# Designing a nanobody against a DNA-binding response regulator

The target is a DNA-binding response regulator from Pseudomonadota.

Target sequence: MKKIRLWIADDHAVVRNGLCKIANATPDLRVIGESQDGTETLKAIQRKDIDVLLLDLSMPAGGIDLIPLLLNERPGLRILVLSMHTEPQIAARTIKVGASGYITKDAEVVLLISAVREVAGGGHFLEPRLADALLFEHVGSNKPLLSSLTSREREILERFASAESLTSIAASLGCSAKTVSVHKSRLMRKLNIKSNAELFQYAMRHGLGRT

Starting nanobody, numbered sequentially: QVQLVESGGGSVQAGGSLRLSCAASGNISSFRMAGWFRQAPGKEREGVAALVIKTGRLYYADSVKGRFTVSLDNAKNTVYLQMNSLKPEDTALYYCAAIEPSDNPFALVFNGQWYWGQGTQVTVSA

A model of the two together, with the target as the first chain:
């Protein structure tokens, strides 16, 4: 079983030490490093082979605004936010900017391990107690969903998420690059997505393009 | 497929009361959450009041707490919104909505299947 490579970004030594102990007791997890501020974290994601970043929101040069910066540098990065905040608005903002999951620091160890595994596998994690509040607050701003895509659009999105060029996708599908570009434009409209960077982030958050 | 039909809207003076009803064609108790949402002209749709079917947990917008009550009658397959002490700011098109359950909380929130009623107008004059 290949171990999930964790990076811990938190400025509290007690939290980092506790997370290391959990990982050492868990056969499929390995902590490969730690950082205490946003600057160190940005350097780490550029230079290290990280599967899941455990990210604290309250460390220096951190916060929710760090997430888009990290994803701009490494669009495929899987970020699981570990936060003291239980308020749904904070979780919603965090997810909207590209986090792969959100869990509170008072969650049980079993739930944390489950969240890490889900995010590492390309899925997304939301602590169950936050879901109902988010349903109430979030429903009025729903974006187009993956279910609105045709099978061809979904296949193109998956291959794009795997970093294939439009020419390579066209070759694989037996059609022209112009045809792939048309399908890509349609799927982007359906998802209310306006840039390649945004599309890539969307695909990564939804677990598309895993190998 | 579940259909949701609202009734009970209308015009009322400030300080008055209205009771909205939302009749479901299918089994409302099979949903995760059901409730009421509203949209005033030129504004985004917002949550008004909702309940989690299995647990009975209630959610209210801050602007309606203490004035509005959401409830469910399983036997009649109907969700109610009792609106008391109405204000002109409550003027909006009111929608009943319900969402199917999902084993994945993230998918529930961001990819969940919602059913919406057609809406019923509530107008509160000063």
């Amino acid at each position: 079983m290949k171990k999930i490579r964790l990076w811990i970004a938190d400025d509290h030594a007690v939290v980092r030490n506790g997370l290391c102990k959990i990982a050492n007791a868990t056969p499929d997890l390995r902590v490969i490093g730690e950082s205490q501020d946003g600057t160190e974290t940005l350097k780490a994601i550029q230079r290290k082979d990280i599967d899941v970043l455990l990210l604290d929101l309250s460390m220096p040069a951190g916060g929710i605004d760090l997430i888009p910066l990290l994803l701009n540098e490494r669009p495929g990065l899987r970020i699981l936010v570990l936060s003291m905040h239980t308020e749904p608005q904070i979780a919603a903002r965090t997810i909207k900017v590209g986090a792969s999951g959100y869990i509170t620091k008072d969650a049980e160890v079993v739930l944390l391990i489950s969240a890490v595994r889900e995010v590492a596998g390309g899925g997304h994690f939301l602590e169950p107690r936050l879901a109902d509040a988010l349903l109430f607050e979030h429903v009025g701003s729903n974006k187009p969903l993956l279910s609105s895509l045709t099978s061809r659009e979904r296949e193109i999105l998956e291959r794009f998420a795997s970093a294939e060029s439009l020419t390579s996708i066209a070759a694989s599908l037996g059609c022209s690059a112009k045809t792939v570009s048309v399908h890509k434009s349609r799927l982007m409209r359906k998802l209310n997505i306006k840039s390649n960077a945004e599309l890539f982030q969307y695909a990564m958050r939804h677990g598309l393009g895993r190998t | 497929q579940v259909q949701l039909v609202e009734s009970g809207g209308g015009s009322v003076q400030a300080g008055g009361s209205l009771r909205l009803s939302c009749a479901a064609s299918g089994n409302i108790s099979s949903f995760r959450m059901a409730g009421w949402f509203r949209q005033a002209p030129g504004k985004e749709r917002e949550g008004v009041a909702a309940l989690v079917i299995k647990t009975g947990r209630l959610y209210y917008a801050d602007s309606v707490k203490g004035r509005f009550t959401v409830s469910l009658d399983n036997a009649k397959n109907t969700v109610y919104l009792q609106m008391n002490s109405l204000k002109p700011e409550d003027t909006a098109l009111y929608y009943c909505a319900a969402i199917e359950p999902s084993d994945n909380p993230f998918a529930l929130v961001f990819n969940g299947q919602w059913y919406w009623g057609q809406g019923t107008q509530v107008t509160v004059s000063a």

Every structure and binding effect described here is a computational prediction rather than a measurement.

## 1. Y59W and N111H

What are Y59W and N111H likely to do to binding? Likely diminish it. In the binder's CDR2, Tyr59 rests against target Asp132, Ala133 and Phe136; tryptophan keeps only Phe136, and the nanobody shifts. In CDR3, His111 loses asparagine's faint contact with target Leu145 and His206. The larger ring at 59 may fit poorly. The starting nanobody remains our working design.

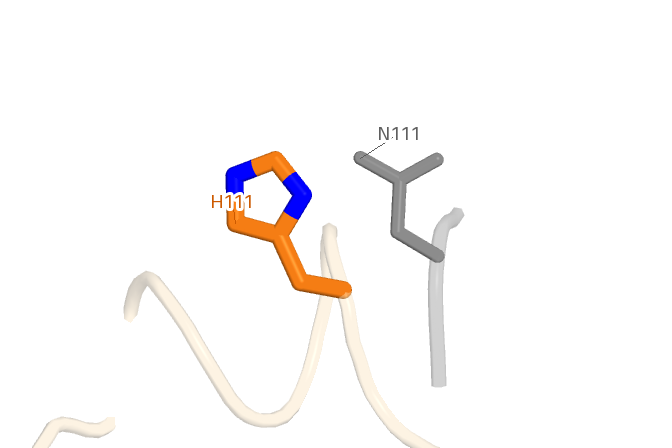
N111H, with the old binder overlaid on the new pose: old side chains are gray, new ones orange and target residues blue, though none is near enough to appear here. Each close-up shows one of several predicted models, with close polar atoms joined by dashes; a bond that most other predictions lack is treated as absent in the text.

## 2. A50P and N104R

Are A50P and N104R likely to hurt the interaction? Yes, they likely do. Binder position 50 still meets target Phe136. Arg104 trades asparagine's glancing contact with target Glu118 and His124 for contact with Asn192 and a salt bridge to Glu198. These contacts don't explain the decline, though proline may strain the CDR2 backbone. We keep neither substitution.

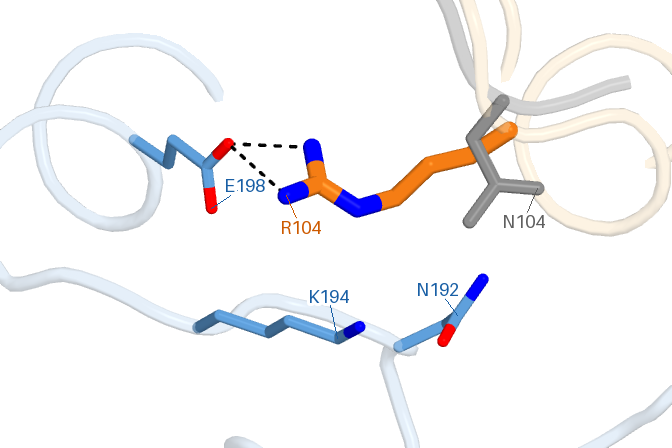
N104R near target Asn192, Lys194 and Glu198, with the old binder overlaid on the new pose.

## 3. V52A, Y59R and W114L

Suppose V52A, Y59R and W114L are present. Would this be a poorer binder? Yes, a far poorer one is predicted. In the working design, Val52 and Tyr59 meet target Asp132, Tyr59 also covers Ala133 and Phe136, and Trp114 lies against Leu135 and Val139. The variant cannot be placed reliably, so its contacts are unknown, but lost hydrophobic surface is a plausible cause. All three are dropped.

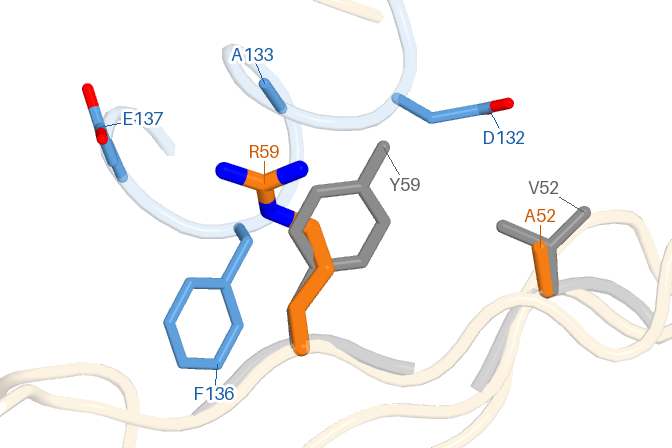
Y59R and V52A overlaid on the earlier pose, near target Asp132, Ala133, Phe136 and Glu137.

## 4. P105Y and F110M

Consider P105Y and F110M, both in CDR3. Do they raise, lower or preserve binding? They are predicted to raise it. Where proline meets target Leu126 and Pro128, Tyr105 covers Pro128 and Ala131. Position 110 moves from target Ile95 and His138 to Leu145 and Leu191, natural partners for flexible, nonpolar methionine. Binder Asn104 also gains a hydrogen bond to the backbone of target His124. Either substitution could be responsible, and both enter the working design.

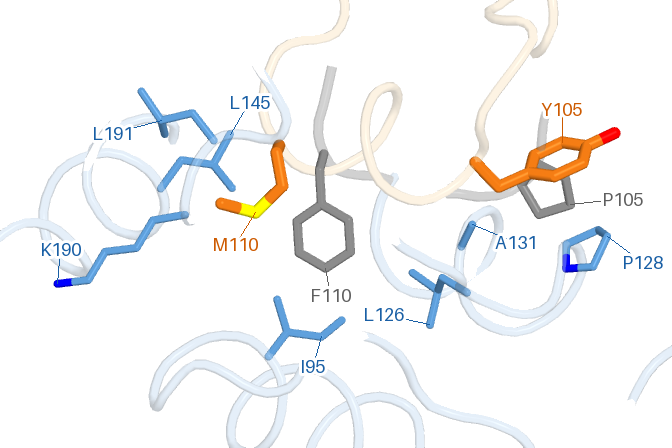
F110M and P105Y among target Ile95, Pro128, Ala131, Leu145 and Leu191.

## 5. R32Q and Y59G

What should R32Q and Y59G do to binding? Likely weaken it. In CDR1, Arg32's salt bridge to target Asp132 becomes a neutral hydrogen bond. Gly59, lacking tyrosine's ring, leaves target Asp132 and Ala133 and only grazes Phe136. Both changes plausibly loosen the hold on this helix, and neither stays.

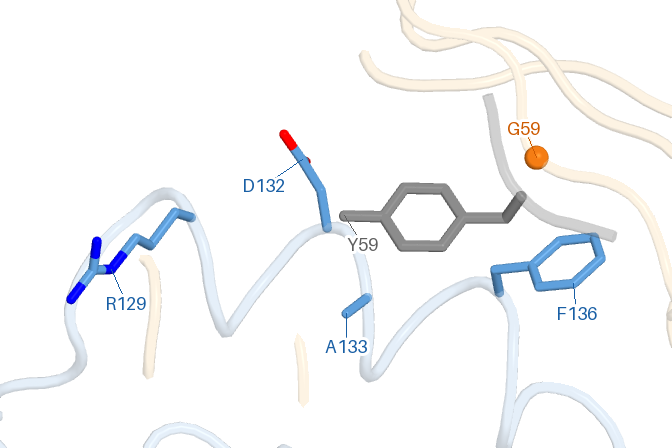
Y59G beside target Arg129, Asp132, Ala133 and Phe136.

## 6. R32Y, A107R and M110Y

Would you expect R32Y, A107R and M110Y to hurt the interaction? No, they are predicted to help. Tyr32 replaces the salt bridge to target Asp132 with a hydrogen bond and lays its ring against Asp132 and Leu135. Where alanine only brushes target Asn192, Arg107 hydrogen-bonds to its backbone and pairs with Glu198, despite the positive Lys194 nearby. Tyr110 keeps target Leu145 and exchanges Leu191 for Ile95. We carry all three forward without knowing each one's share.

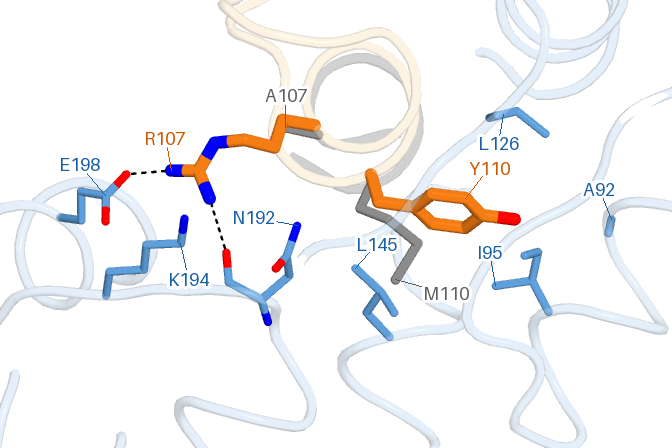
M110Y and A107R with target Ile95, Leu145, Asn192, Lys194 and Glu198.

## 7. R107A and Y110F

Suppose we introduce R107A and Y110F. Does the nanobody become a poorer binder? Yes, according to the prediction. Ala107 gives up arginine's links to target Asn192 and Glu198, while Phe110 still touches Ile95 and Leu145. That suggests the arginine matters, but tyrosine's hydroxyl goes too, as does binder Asn104's hydrogen bond to target Glu118. The working design stands.

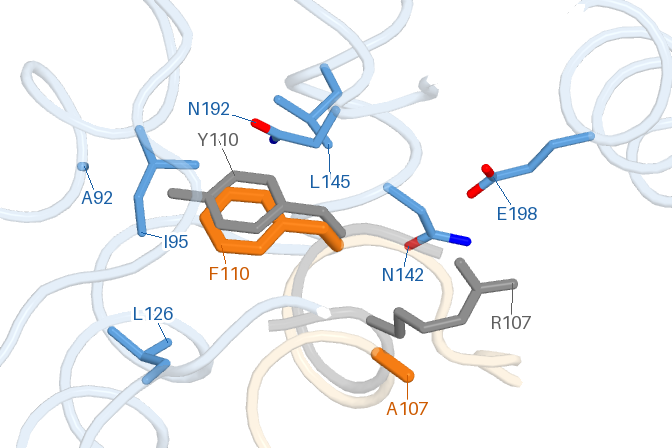
Y110F and R107A with target Ile95, Leu145, Asn192 and Glu198.

## 8. N104W and Q113W

Take N104W and Q113W. Does binding rise, fall or hold? Predicted binding falls sharply. Binder Asn104 hydrogen-bonds to target Glu118, whereas tryptophan merely skims Lys194. Trp113 lies against target Arg205, as glutamine does. Position 104 may need a compact polar group, though the effects aren't separated. Both are discarded.

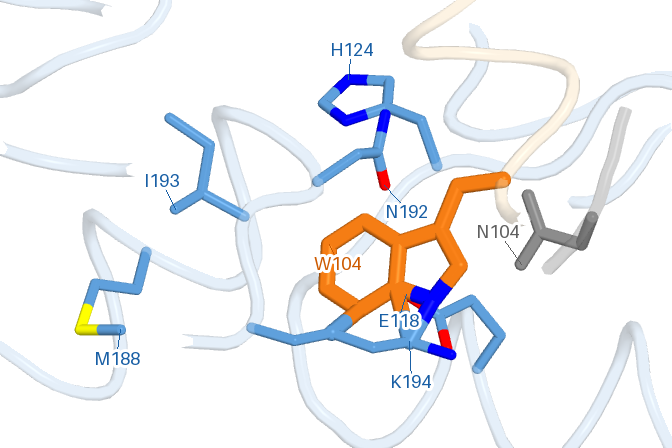
N104W amid target Glu118, His124, Asn192 and Lys194.

## 9. R57M and G112L

How are R57M and G112L likely to affect binding? They likely reduce it. Binder Arg57 only grazes target Asp132, and methionine finds no lasting partner. Leu112 swaps glycine's marginal contact with target Arg205 for an equally marginal one with Asn142. Such faint contacts leave the result unexplained, and we retain neither.

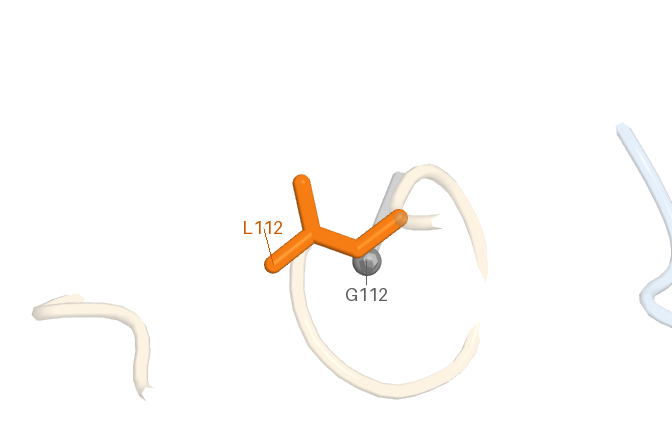
G112L, with no target residue near enough to be drawn.

## 10. Y32R and Y105P

Is restoring the starting residues with Y32R and Y105P likely to hurt? Yes, weaker binding is expected. Arg32 regains its salt bridge to target Asp132 but loses the ring's contact with Asp132 and Leu135. Pro105 keeps target Pro128 but not Ala131, and binder Asn104 loses its bond to target Glu118. Together, the rings seem worth more than the charge pair, and both tyrosines remain.

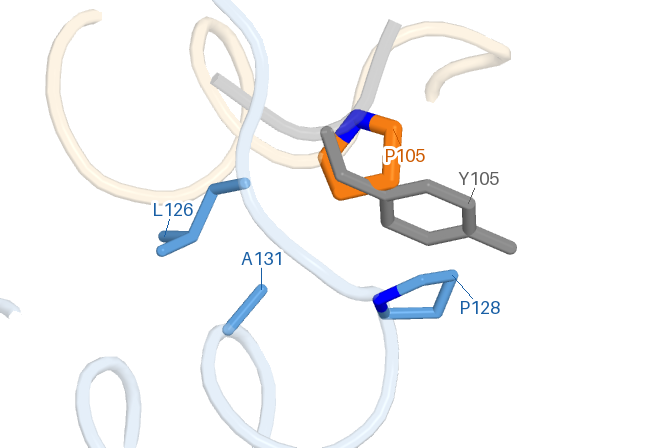
Y105P beside target Leu126, Pro128 and Ala131.

## 11. I99M and Q113L

Imagine I99M and Q113L in place. Would the binder be poorer? Yes, it is computed to be much poorer. Binder Ile99 sits against target Leu135, which methionine scarcely reaches. Leu113 still meets target Arg205, but its side chain cannot hydrogen-bond. Lost branching at 99 or polarity at 113 may matter, though the contacts hardly explain so large a drop. Neither is adopted.

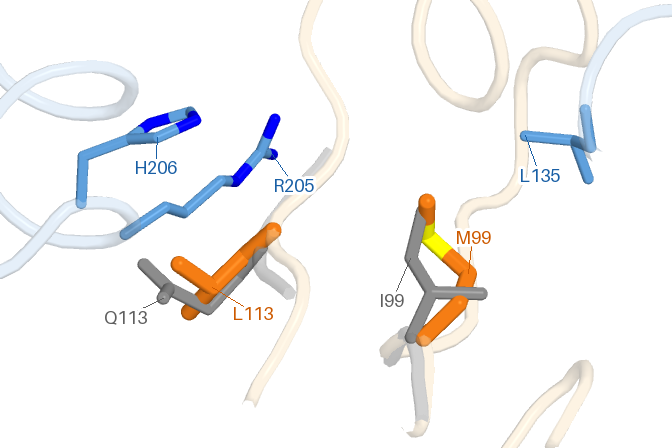
Q113L and I99M near target Leu135, Arg205 and His206, with the old binder overlaid on the new pose.

## 12. F106N and G112Y

Consider F106N with G112Y. Is binding raised, lowered or preserved? Greatly lowered, in the prediction. Binder Phe106 nestles among target Ile95, His124 and Phe125; small, polar asparagine touches just Glu118 and Phe125. Tyr112 reaches target Leu135, Pro144 and Leu145 and bonds to the Lys143 backbone, but the nanobody shifts and its Trp114 leaves target Leu135. The new contacts apparently cannot repay these losses, so the working design is unchanged.

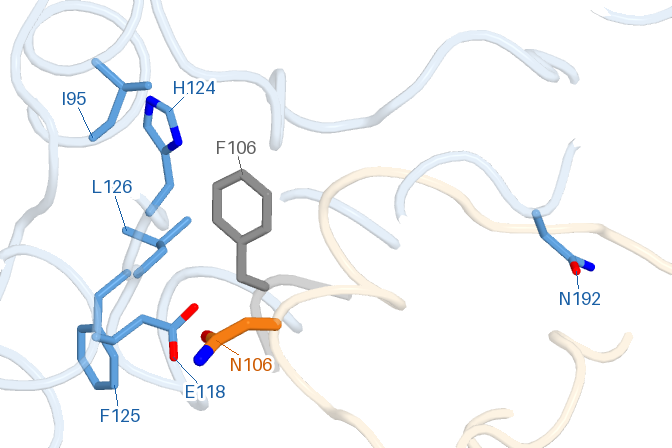
F106N among target Ile95, Glu118, His124, Phe125 and Leu126.

## 13. Y110H and Q113Y

What are Y110H and Q113Y likely to do? Likely diminish binding. The smaller, more polar His110 keeps target Leu145 but loses Ile95. Tyr113 stays against target Arg205, which gains a salt bridge from binder Glu100. The lost hydrophobic contact may outweigh that gain. We set both aside.

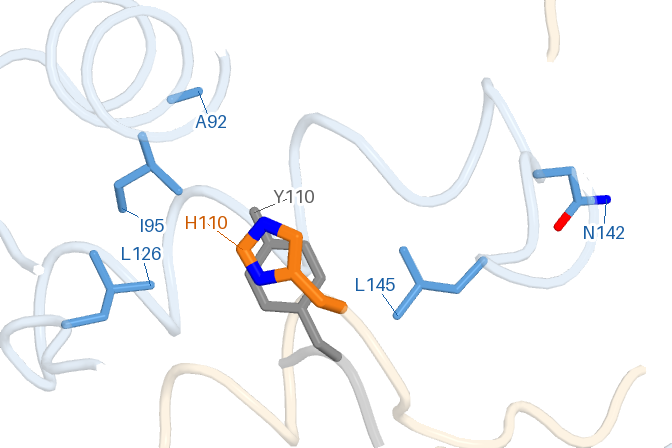
Y110H with target Ala92, Ile95, Leu126, Asn142 and Leu145.

## 14. S102D and Y105H

Can you tell whether S102D and Y105H will hurt the interaction? They are actually predicted to help. His105 covers target Pro128 and Ala131 just as tyrosine does, and neither serine nor aspartate at 102 holds a stable contact. Elsewhere, binder Asn111 gains target Leu145, and binder Trp114 gains target His138. The substituted residues' own contacts offer no explanation; perhaps CDR3 settles differently. Both join the working design.

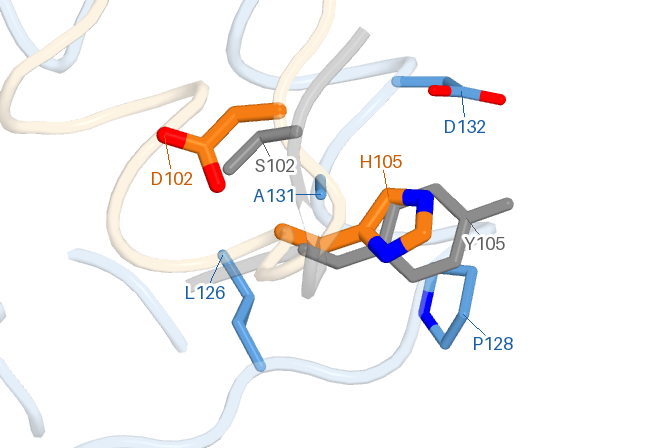
Y105H and S102D with target Leu126, Pro128, Ala131 and Asp132.

## 15. N104G, R107G and L108F

Suppose the design carries N104G, R107G and L108F. Is it a poorer binder? Yes, by a wide predicted margin. The glycines erase hydrogen bonds to target Glu118, His124 and Asn192 and probably loosen CDR3. The nanobody shifts, and its residue 108 leaves target Leu135 for the patch around Ile95, His124 and Phe125. Binder Phe106 loses Ile95 and His124 there, as though the rings compete. None is kept.

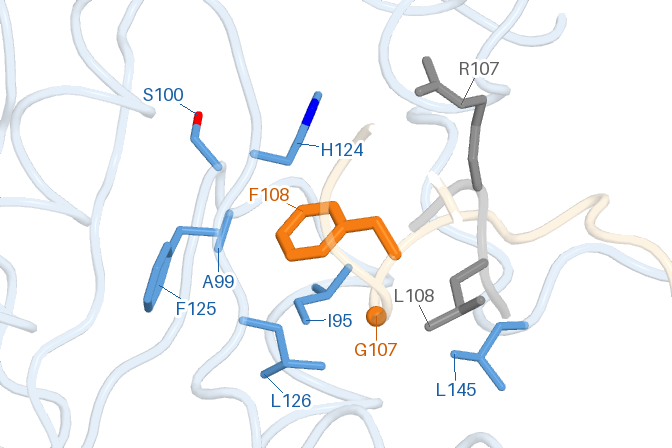
L108F and R107G near target Ile95, His124, Phe125 and Leu126, with the old binder overlaid on the new pose.

## What the target asks of a binder

Design 14 is the best overall. It carries R32Y, S102D, P105H, A107R and F110Y, and is predicted to bind far better than the start, with a confidently modelled interface.

Final sequence: QVQLVESGGGSVQAGGSLRLSCAASGNISSFYMAGWFRQAPGKEREGVAALVIKTGRLYYADSVKGRFTVSLDNAKNTVYLQMNSLKPEDTALYYCAAIEPDDNHFRLVYNGQWYWGQGTQVTVSA

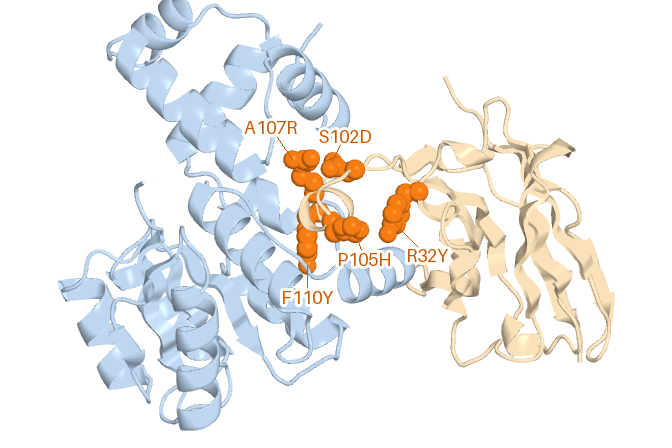
The final complex, with the target pale blue, the binder pale orange and side chains that differ from the start as orange spheres.

The predictions favor a hydrophobic core in CDR3: aromatic Phe106 against target Ile95 and His124 through Leu126, a large ring at 110 spanning target Ile95 and Leu145, and nonpolar Leu108, Val109 and Trp114 around target Leu135. Along the target helix from Pro128 to Phe136, they favor rings, namely binder Tyr32, Tyr59 and His105, supported by Met33 and Ala50.

Around that core, they favor hydrogen-bonding side chains: binder Asn104 for target Glu118 and His124, Arg107 for the backbone of target Asn192, and Gln113 for target Arg205.

They disfavor designs that replace binder Tyr59 or Phe106, remove those polar partners, or add bulk at 108 or 112, even when new contacts appear. Since the substitutions always come in groups, each preference at a single position remains an inference.